The target is the UPF0122 protein IAB59_05715, from the Terrabacteria group.

Target sequence: MEELVYYTILYDIYGSLLTEKQKDYFEEYYFKNLSLSELANKYNISRNAIHKQIKETIKRLENYEDNLHLAKKNEMLENIITNISDEELKRKLQEVISL

Starting nanobody, numbered sequentially: DVQLVESGGGLVQPGGSLRLSCAASGFTLSKYTAGWFRQAPGKEREFIGAILPRSGLAFYAVSVKGRFTISRDNSKNTLYLQMNSLRPEDTAVYYCAAVGAGRSLSIESIAYWGQGTLVTVSS

Co-folded model of the target and the binder:
Amino acid sequence: MEELVYYTILYDIYGSLLTEKQKDYFEEYYFKNLSLSELANKYNISRNAIHKQIKETIKRLENYEDNLHLAKKNEMLENIITNISDEELKRKLQEVISL
Amino acid sequence: DVQLVESGGGLVQPGGSLRLSCAASGFTLSKYTAGWFRQAPGKEREFIGAILPRSGLAFYAVSVKGRFTISRDNSKNTLYLQMNSLRPEDTAVYYCAAVGAGRSLSIESIAYWGQGTLVTVSS
Repeated sequence: MEELVYYTILYDIYGSLLTEKQKDYFEEYYFKNLSLSELANKYNISRNAIHKQIKETIKRLENYEDNLHLAKKNEMLENIITNISDEELKRKLQEVISL
Repeated sequence: DVQLVESGGGLVQPGGSLRLSCAASGFTLSKYTAGWFRQAPGKEREFIGAILPRSGLAFYAVSVKGRFTISRDNSKNTLYLQMNSLRPEDTAVYYCAAVGAGRSLSIESIAYWGQGTLVTVSS
């Protein structure tokens, strides 16, 4: 679950930078819960090829995060915001995080 | 004045369906990861599922996958939980929750909780 949540956060931030094929495989596997075998049958390629494509997509998402740090920066900002008592300021900062 | 208000709980027969609503006020729900937790008597609060802010994609705990569907109506600032094929084990208080876009879904990370709505699955 922690790994799933992390990959879904990265996808929510960076997924628009992926190819349509990468998006399709990732979403069907992680959000629509198709198995590797089901995806292999749907796209008429081997199970290993599907698995490799998903792993490469994850690596691309992780490379974006390793260079841009948006998920980590958002997490750090959320921790700082927790200690702020001014509700209007907290909401303004939340808007920045959710860009 | 941030608030999450759940509604739609009640008594339902096994195999039945129920739809919960969670109305948000004081903030824009679609800017947060929004989701549902539940707590059965004598148990810890359990994650059910959530919907991501940017993509609007939903994901679910294994225990409810295929039976429950989360949706969000941005014009009404409202989150929904459609529960189908209900079992006695689904009896719990159901909580709406929102967490900042960059946070995990741990109980400690939740920014806003609703008051809960009781769902009882019993013949």

Every structure and binding outcome here comes from computation, not measurement.

## Step 1: Arg54Gly

What does Arg54Gly do in CDR2 of the starting design, the initial template?

The variant is predicted to bind far more weakly. Arg54 forms a salt bridge with target Asp12 and hydrogen-bonds to the target backbone at Ser98 and Leu99. Glycine has no side chain to do either, and no reliable binding arrangement emerges.

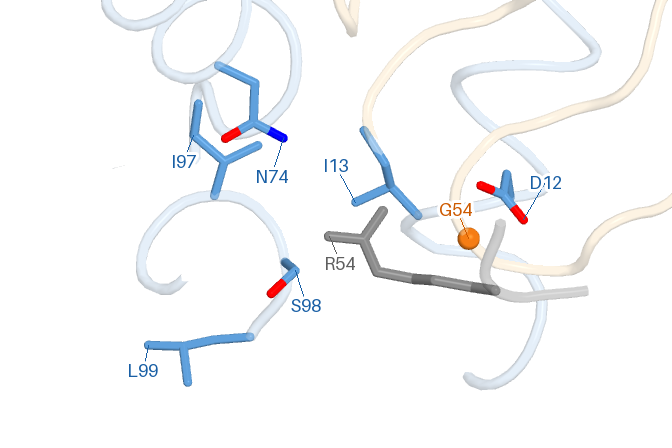
Arg54Gly (old side chain gray, new orange) near target Asp12, Ser98 and Leu99 (blue). Here and below, any dashes link polar atoms that lie close in one sampled model; the text goes by what most predictions agree on, which may be fewer bonds.

## Step 2: Leu52Glu and Gly100Arg

How does Leu52Glu in CDR2 fare with Gly100Arg in CDR3?

The pair is computed to be strongly unfavorable. Leu52 rests against target Thr8, Asp12 and Phe31, where glutamate could repel Asp12. The complex becomes uncertain, however, and either change could be responsible.

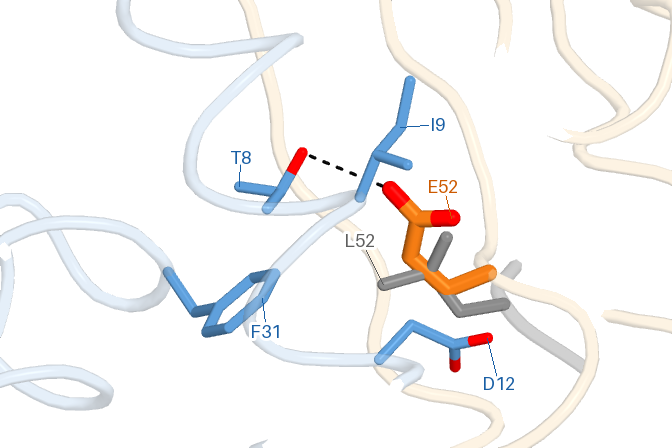
Leu52Glu near target Thr8, Asp12 and Phe31.

## Step 3: Arg54Glu

What follows from the charge reversal Arg54Glu?

Predicted binding is far weaker, with no dependable placement of the nanobody. Glutamate probably both forfeits arginine's hydrogen bonds and repels target Asp12.

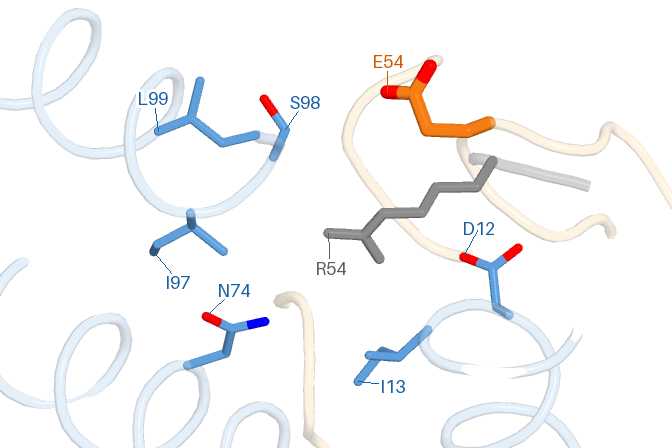
Arg54Glu near target Asp12 and Leu99.

## Step 4: Gly102Ser and Leu105Phe

What do Gly102Ser and Leu105Phe do in CDR3?

Together they are computed to be neutral, and the template stays. Ser102 settles against target Asn74 and Glu78, while Phe105 loses leucine's contact with target Val5, so gains and losses may cancel.

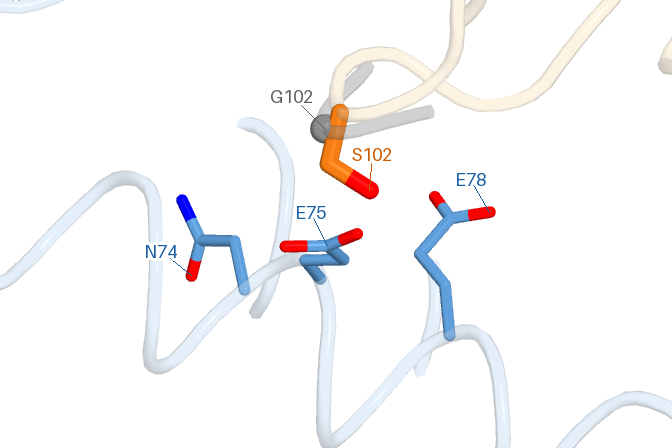
Gly102Ser near target Asn74, Glu75 and Glu78.

## Step 5: Arg54Met

How does Arg54Met, with its long, uncharged side chain, compare?

It is predicted to bind more weakly, again without a trustworthy complex. The penalty is milder than with glycine or glutamate, perhaps because methionine offers some of arginine's packing, though not its polar bonds.

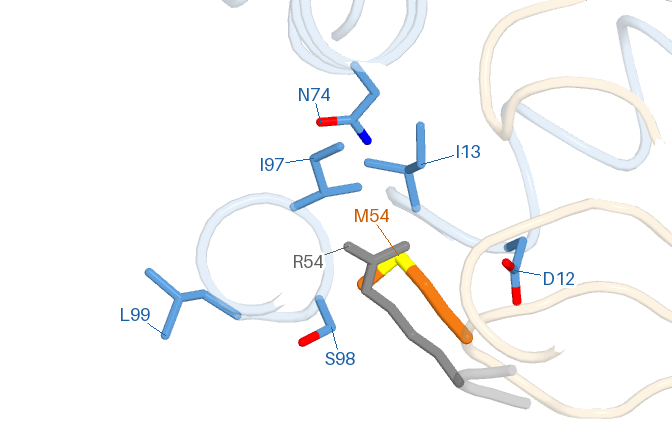
Arg54Met near target Asp12 and Ile13.

## Step 6: Tyr32Asp and Ser55Lys

What happens with Tyr32Asp in CDR1 and Ser55Lys in CDR2?

The combination is computed to be unfavorable. In the template, Tyr32 touches target Gln94 and Ser55 hydrogen-bonds to target Asp12. Disturbing either could matter, but the new contacts are too uncertain to tell.

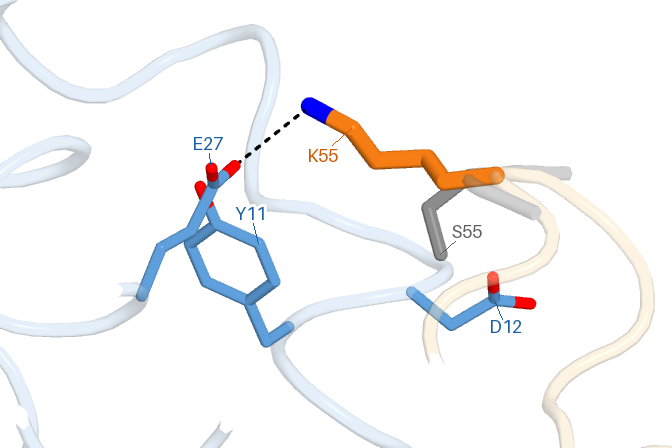
Ser55Lys near target Tyr11, Asp12 and Glu27.

## Step 7: Lys31Ser and Arg103His

What comes of Lys31Ser in CDR1 plus Arg103His in CDR3?

Predicted binding is about the same, and neither is kept. Ser31 only grazes target Ser98, where lysine packed, and His103 loses arginine's hydrogen bonds to target Glu78, Asn79 and Thr82. The contacts do not explain this tolerance.

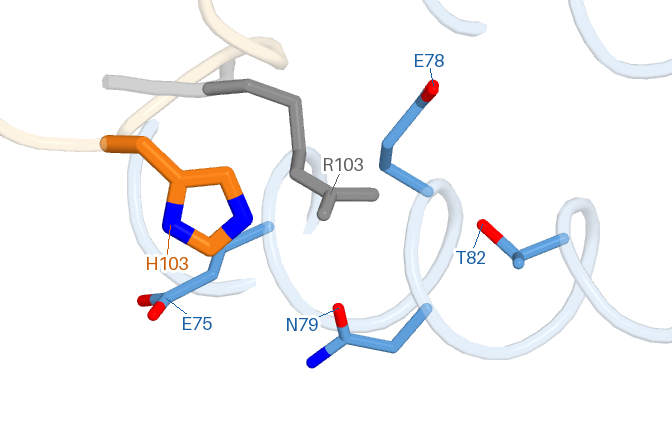
Arg103His near target Glu78, Asn79 and Thr82.

## Step 8: Gly100Asp

What is the effect of Gly100Asp in CDR3?

The change is computed to be unfavorable, leaving the binding geometry in doubt. Gly100 lies close to target Glu78 and Gln94, so aspartate may bring crowding or charge repulsion.

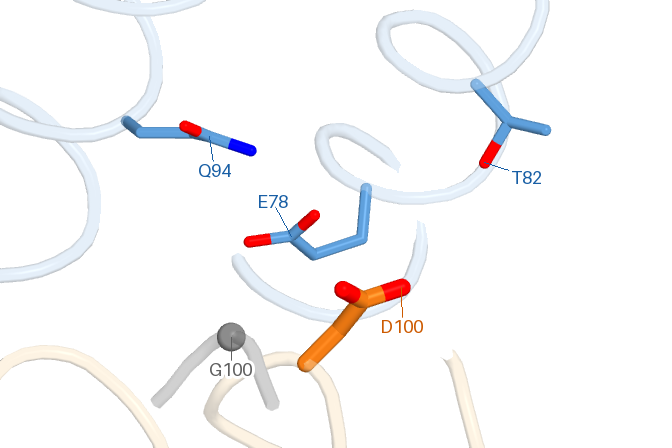
Gly100Asp near target Glu78, Thr82 and Gln94.

## Step 9: Lys31Leu

How does Lys31Leu fare in CDR1?

The variant is predicted to bind more tightly and becomes the template. Lysine packs only against target Ser98, whereas leucine also meets Gln94 and Glu95 and adds a backbone hydrogen bond to Ser98. Broader coverage of this helix is the likely benefit.

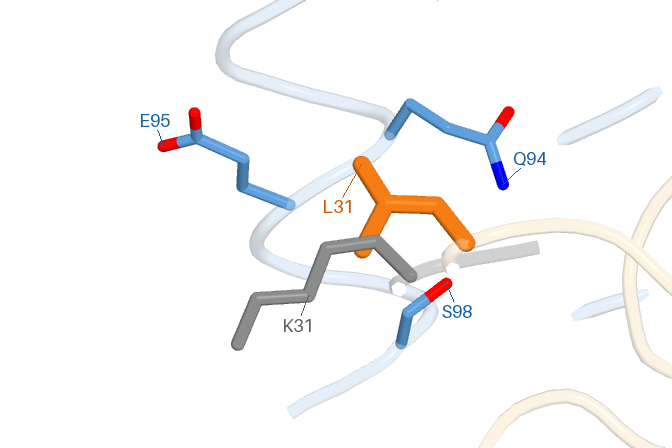
Lys31Leu near target Gln94, Glu95 and Ser98.

## Step 10: Leu31Tyr and Ser104Gly

What if Leu31Tyr accompanies Ser104Gly in CDR3?

The pair is computed to be favorable, and both carry forward. Tyr31 keeps leucine's packing partners and hydrogen-bonds to target Glu95, while binder position 104 merely brushes target Val5 either way. Tyrosine seems the likelier contributor, though it is not tested alone.

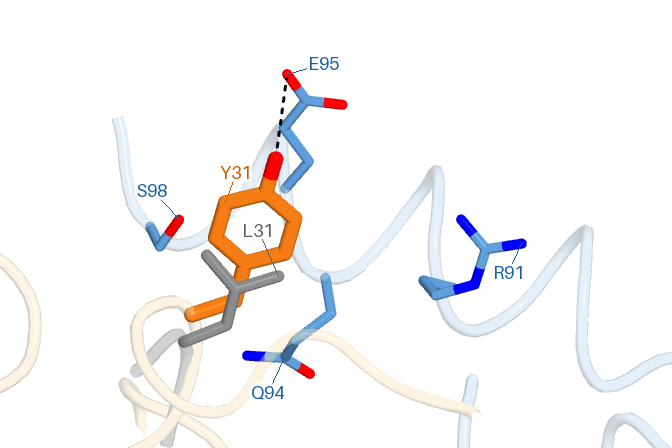
Leu31Tyr near target Gln94, Glu95 and Ser98.

## Step 11: Tyr32Lys and Leu52Ile

How does this template respond to Tyr32Lys and Leu52Ile?

Predicted binding becomes far weaker. Ile52 retains leucine's partners, and Lys32 trades packing against target Gln94 for a salt bridge with Glu78. Binder Tyr31 loses its hydrogen bonds to target Gln94 and Glu95, which may outweigh the new bridge.

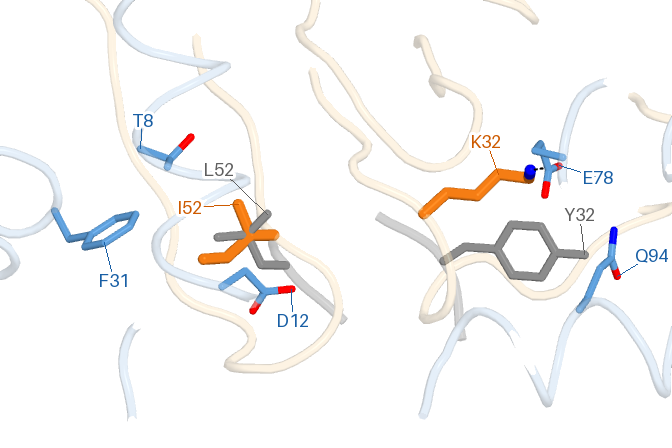
Leu52Ile and Tyr32Lys with target Asp12, Phe31, Glu78 and Gln94.

## Step 12: Pro53Tyr and Phe59Lys

What do Pro53Tyr and Phe59Lys do in CDR2?

This design is predicted to bind far more tightly and becomes the template. Proline scarcely reaches target Asp12, whereas Tyr53 bonds to it through the backbone, packs against target Asp12 and Ser98, and hydrogen-bonds to Asn74. Lys59 keeps phenylalanine's contact with target Phe31 and hydrogen-bonds to Thr8. Either change may drive the gain, which comes despite binder Arg54 losing its salt bridge.

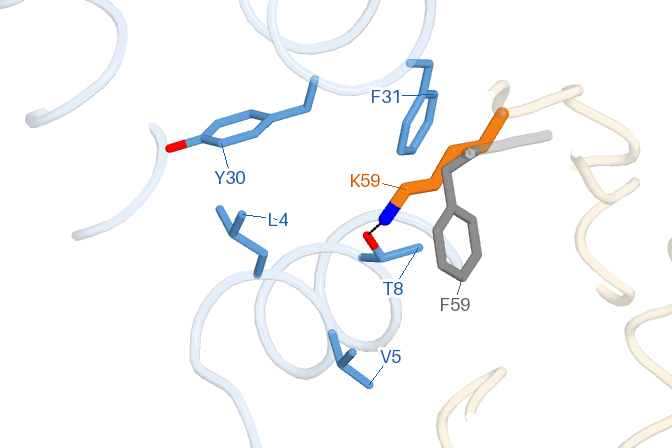
Phe59Lys near target Val5, Thr8 and Phe31.

## Step 13: Tyr31His and Leu52Arg

What results from Tyr31His with Leu52Arg?

They are computed to be strongly unfavorable. His31 loses tyrosine's hydrogen bonds to target Glu95 and Ser98. Arg52 gains a salt bridge with target Asp12 but leaves Thr8, and binder Arg54 and Lys59 lose hydrogen bonds, suggesting a disturbed CDR2.

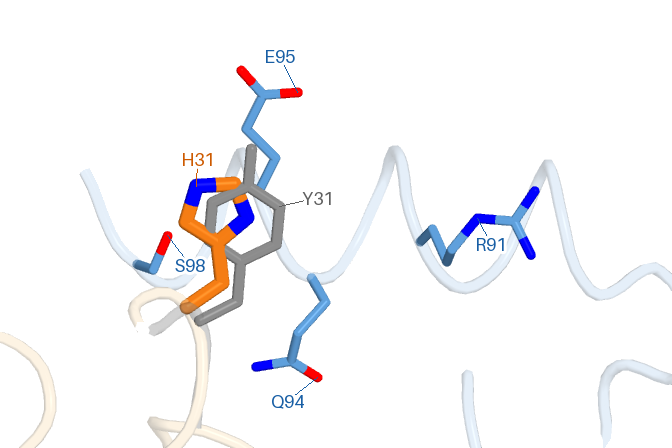
Tyr31His near target Gln94, Glu95 and Ser98.

## Step 14: Arg103Lys

How does Arg103Lys compare with the template?

Predicted binding is essentially unchanged, so arginine stays. Lysine preserves the contacts with target Glu78 and Asn79, and the lost hydrogen bond to Thr82 appears dispensable.

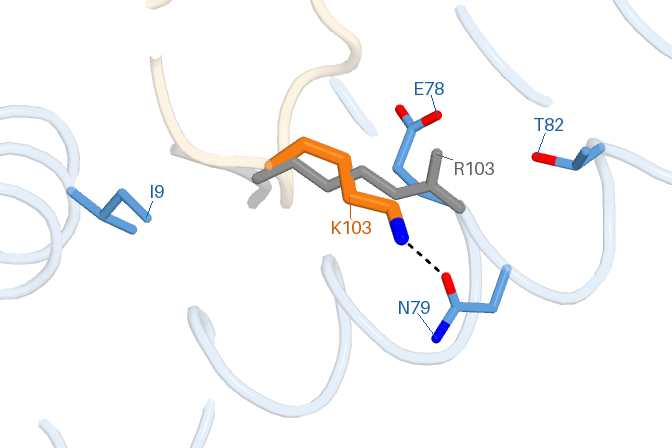
Arg103Lys near target Glu78, Asn79 and Thr82.

## Step 15: Gly102Tyr and Arg103His

What happens when Gly102Tyr joins Arg103His?

The nanobody is predicted to bind far more weakly. Tyr102 makes new contacts, including target Ile9 and Ile13, while His103 drops the bonds to target Asn79 and Thr82. Binder Tyr53, Arg54 and Lys59 also lose contacts. Since histidine is tolerated in step 7, tyrosine's bulk may be shifting the interface.

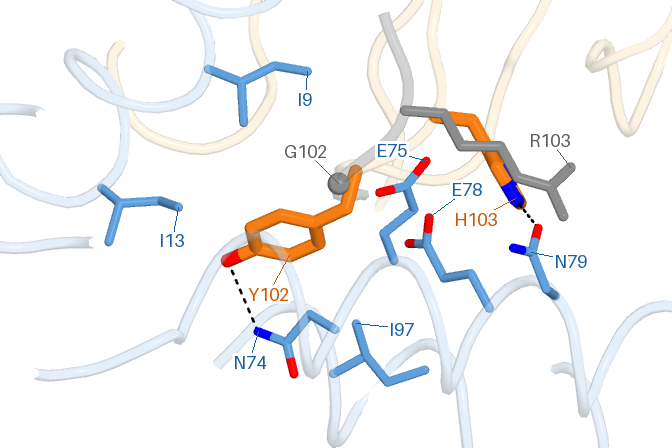
Gly102Tyr and Arg103His near target Ile9, Ile13, Asn74 and Glu78.

## Step 16: Tyr31Lys and Gly102Glu

How do Tyr31Lys and Gly102Glu fare together?

The computed effect is strongly unfavorable, with no convincing complex. Lysine removes the ring lying along target Gln94, Glu95 and Ser98, and glutamate adds negative charge near target Glu75. Both plausibly hurt.

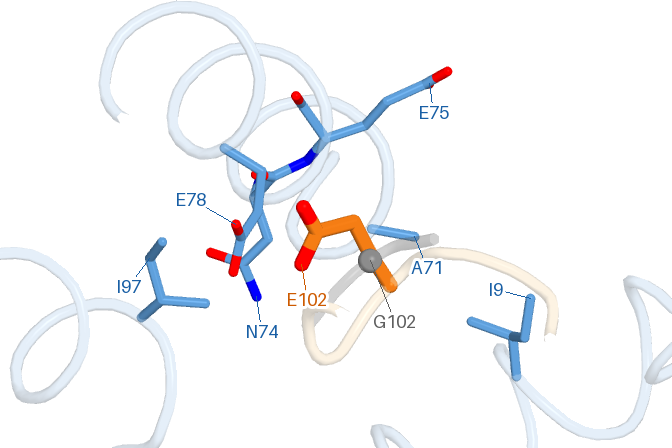
Gly102Glu near target Asn74, Glu75 and Glu78.

## Step 17: Tyr31Arg and Ala101Leu

What does Tyr31Arg do alongside Ala101Leu in CDR3?

This variant is predicted to bind much more weakly. Arg31 hydrogen-bonds to target Ser98 but lacks tyrosine's packing. Leu101 extends alanine's contact with target Ile97 to Ser98, yet binder Tyr53, Arg54 and Lys59 lose contacts, possibly through crowding.

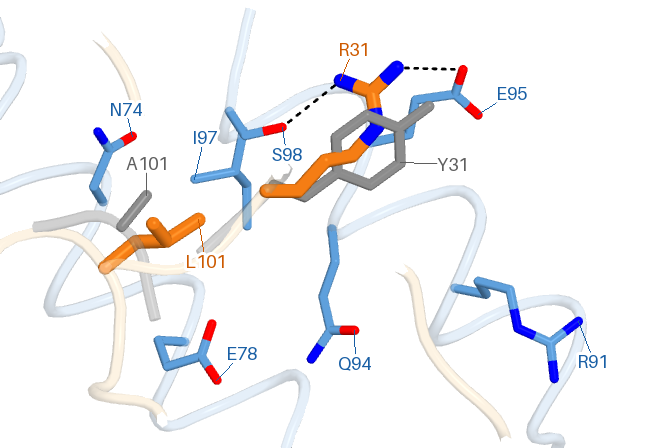
Ala101Leu and Tyr31Arg near target Glu95, Ile97 and Ser98.

## Step 18: Gly100Tyr and Arg103Lys

What is the outcome of Gly100Tyr with Arg103Lys?

The pair is computed to be highly unfavorable. Tyr100 presses against target Glu78, which glycine only skims, while CDR2 loses contacts with target Thr8, Asp12 and Ile13. Arg103Lys alone is neutral, so the added ring is the probable cause.

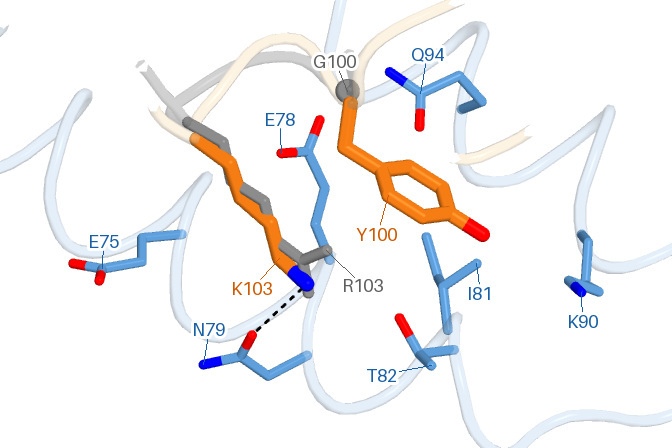
Arg103Lys and Gly100Tyr near target Glu78, Asn79 and Gln94.

## What the target wants

The best design is that of step 12, predicted to bind far more tightly than the start. It carries Lys31Tyr, Pro53Tyr, Phe59Lys and Ser104Gly.

Final sequence: DVQLVESGGGLVQPGGSLRLSCAASGFTLSYYTAGWFRQAPGKEREFIGAILYRSGLAKYAVSVKGRFTISRDNSKNTLYLQMNSLRPEDTAVYYCAAVGAGRGLSIESIAYWGQGTLVTVSS

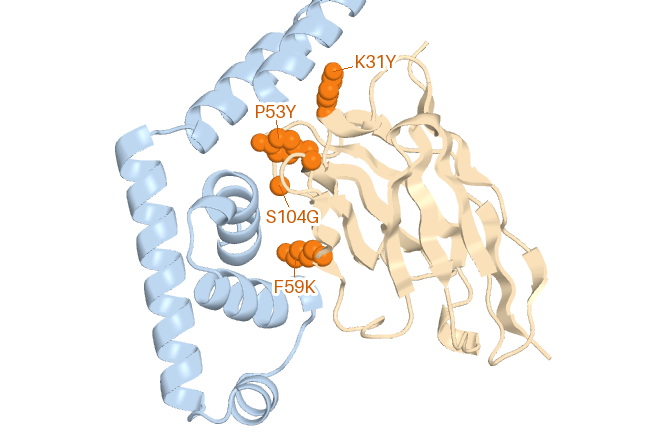
The final complex, with the target pale blue, the binder pale orange and side chains differing from the start as orange spheres.

The predictions favor a CDR2 that surrounds target Asp12 with hydrogen bonds from Tyr53, Arg54 and Ser55, and arginine outperforms every alternative tried at 54. Beside these, the binder's nonpolar Leu52 and Leu57 cover target Phe31, and its Lys59 bonds to target Thr8. In CDR1, the predictions favor Tyr31, or less strongly leucine, lying along target Gln94, Glu95 and Ser98, with binder Tyr32 alongside.

In CDR3, the models prefer small residues at 100 to 102 and tolerate arginine or lysine at 103. They argue against acidic side chains near target Asp12 or Glu78, and against bulk or new salt bridges that come at the expense of existing CDR1 and CDR2 contacts.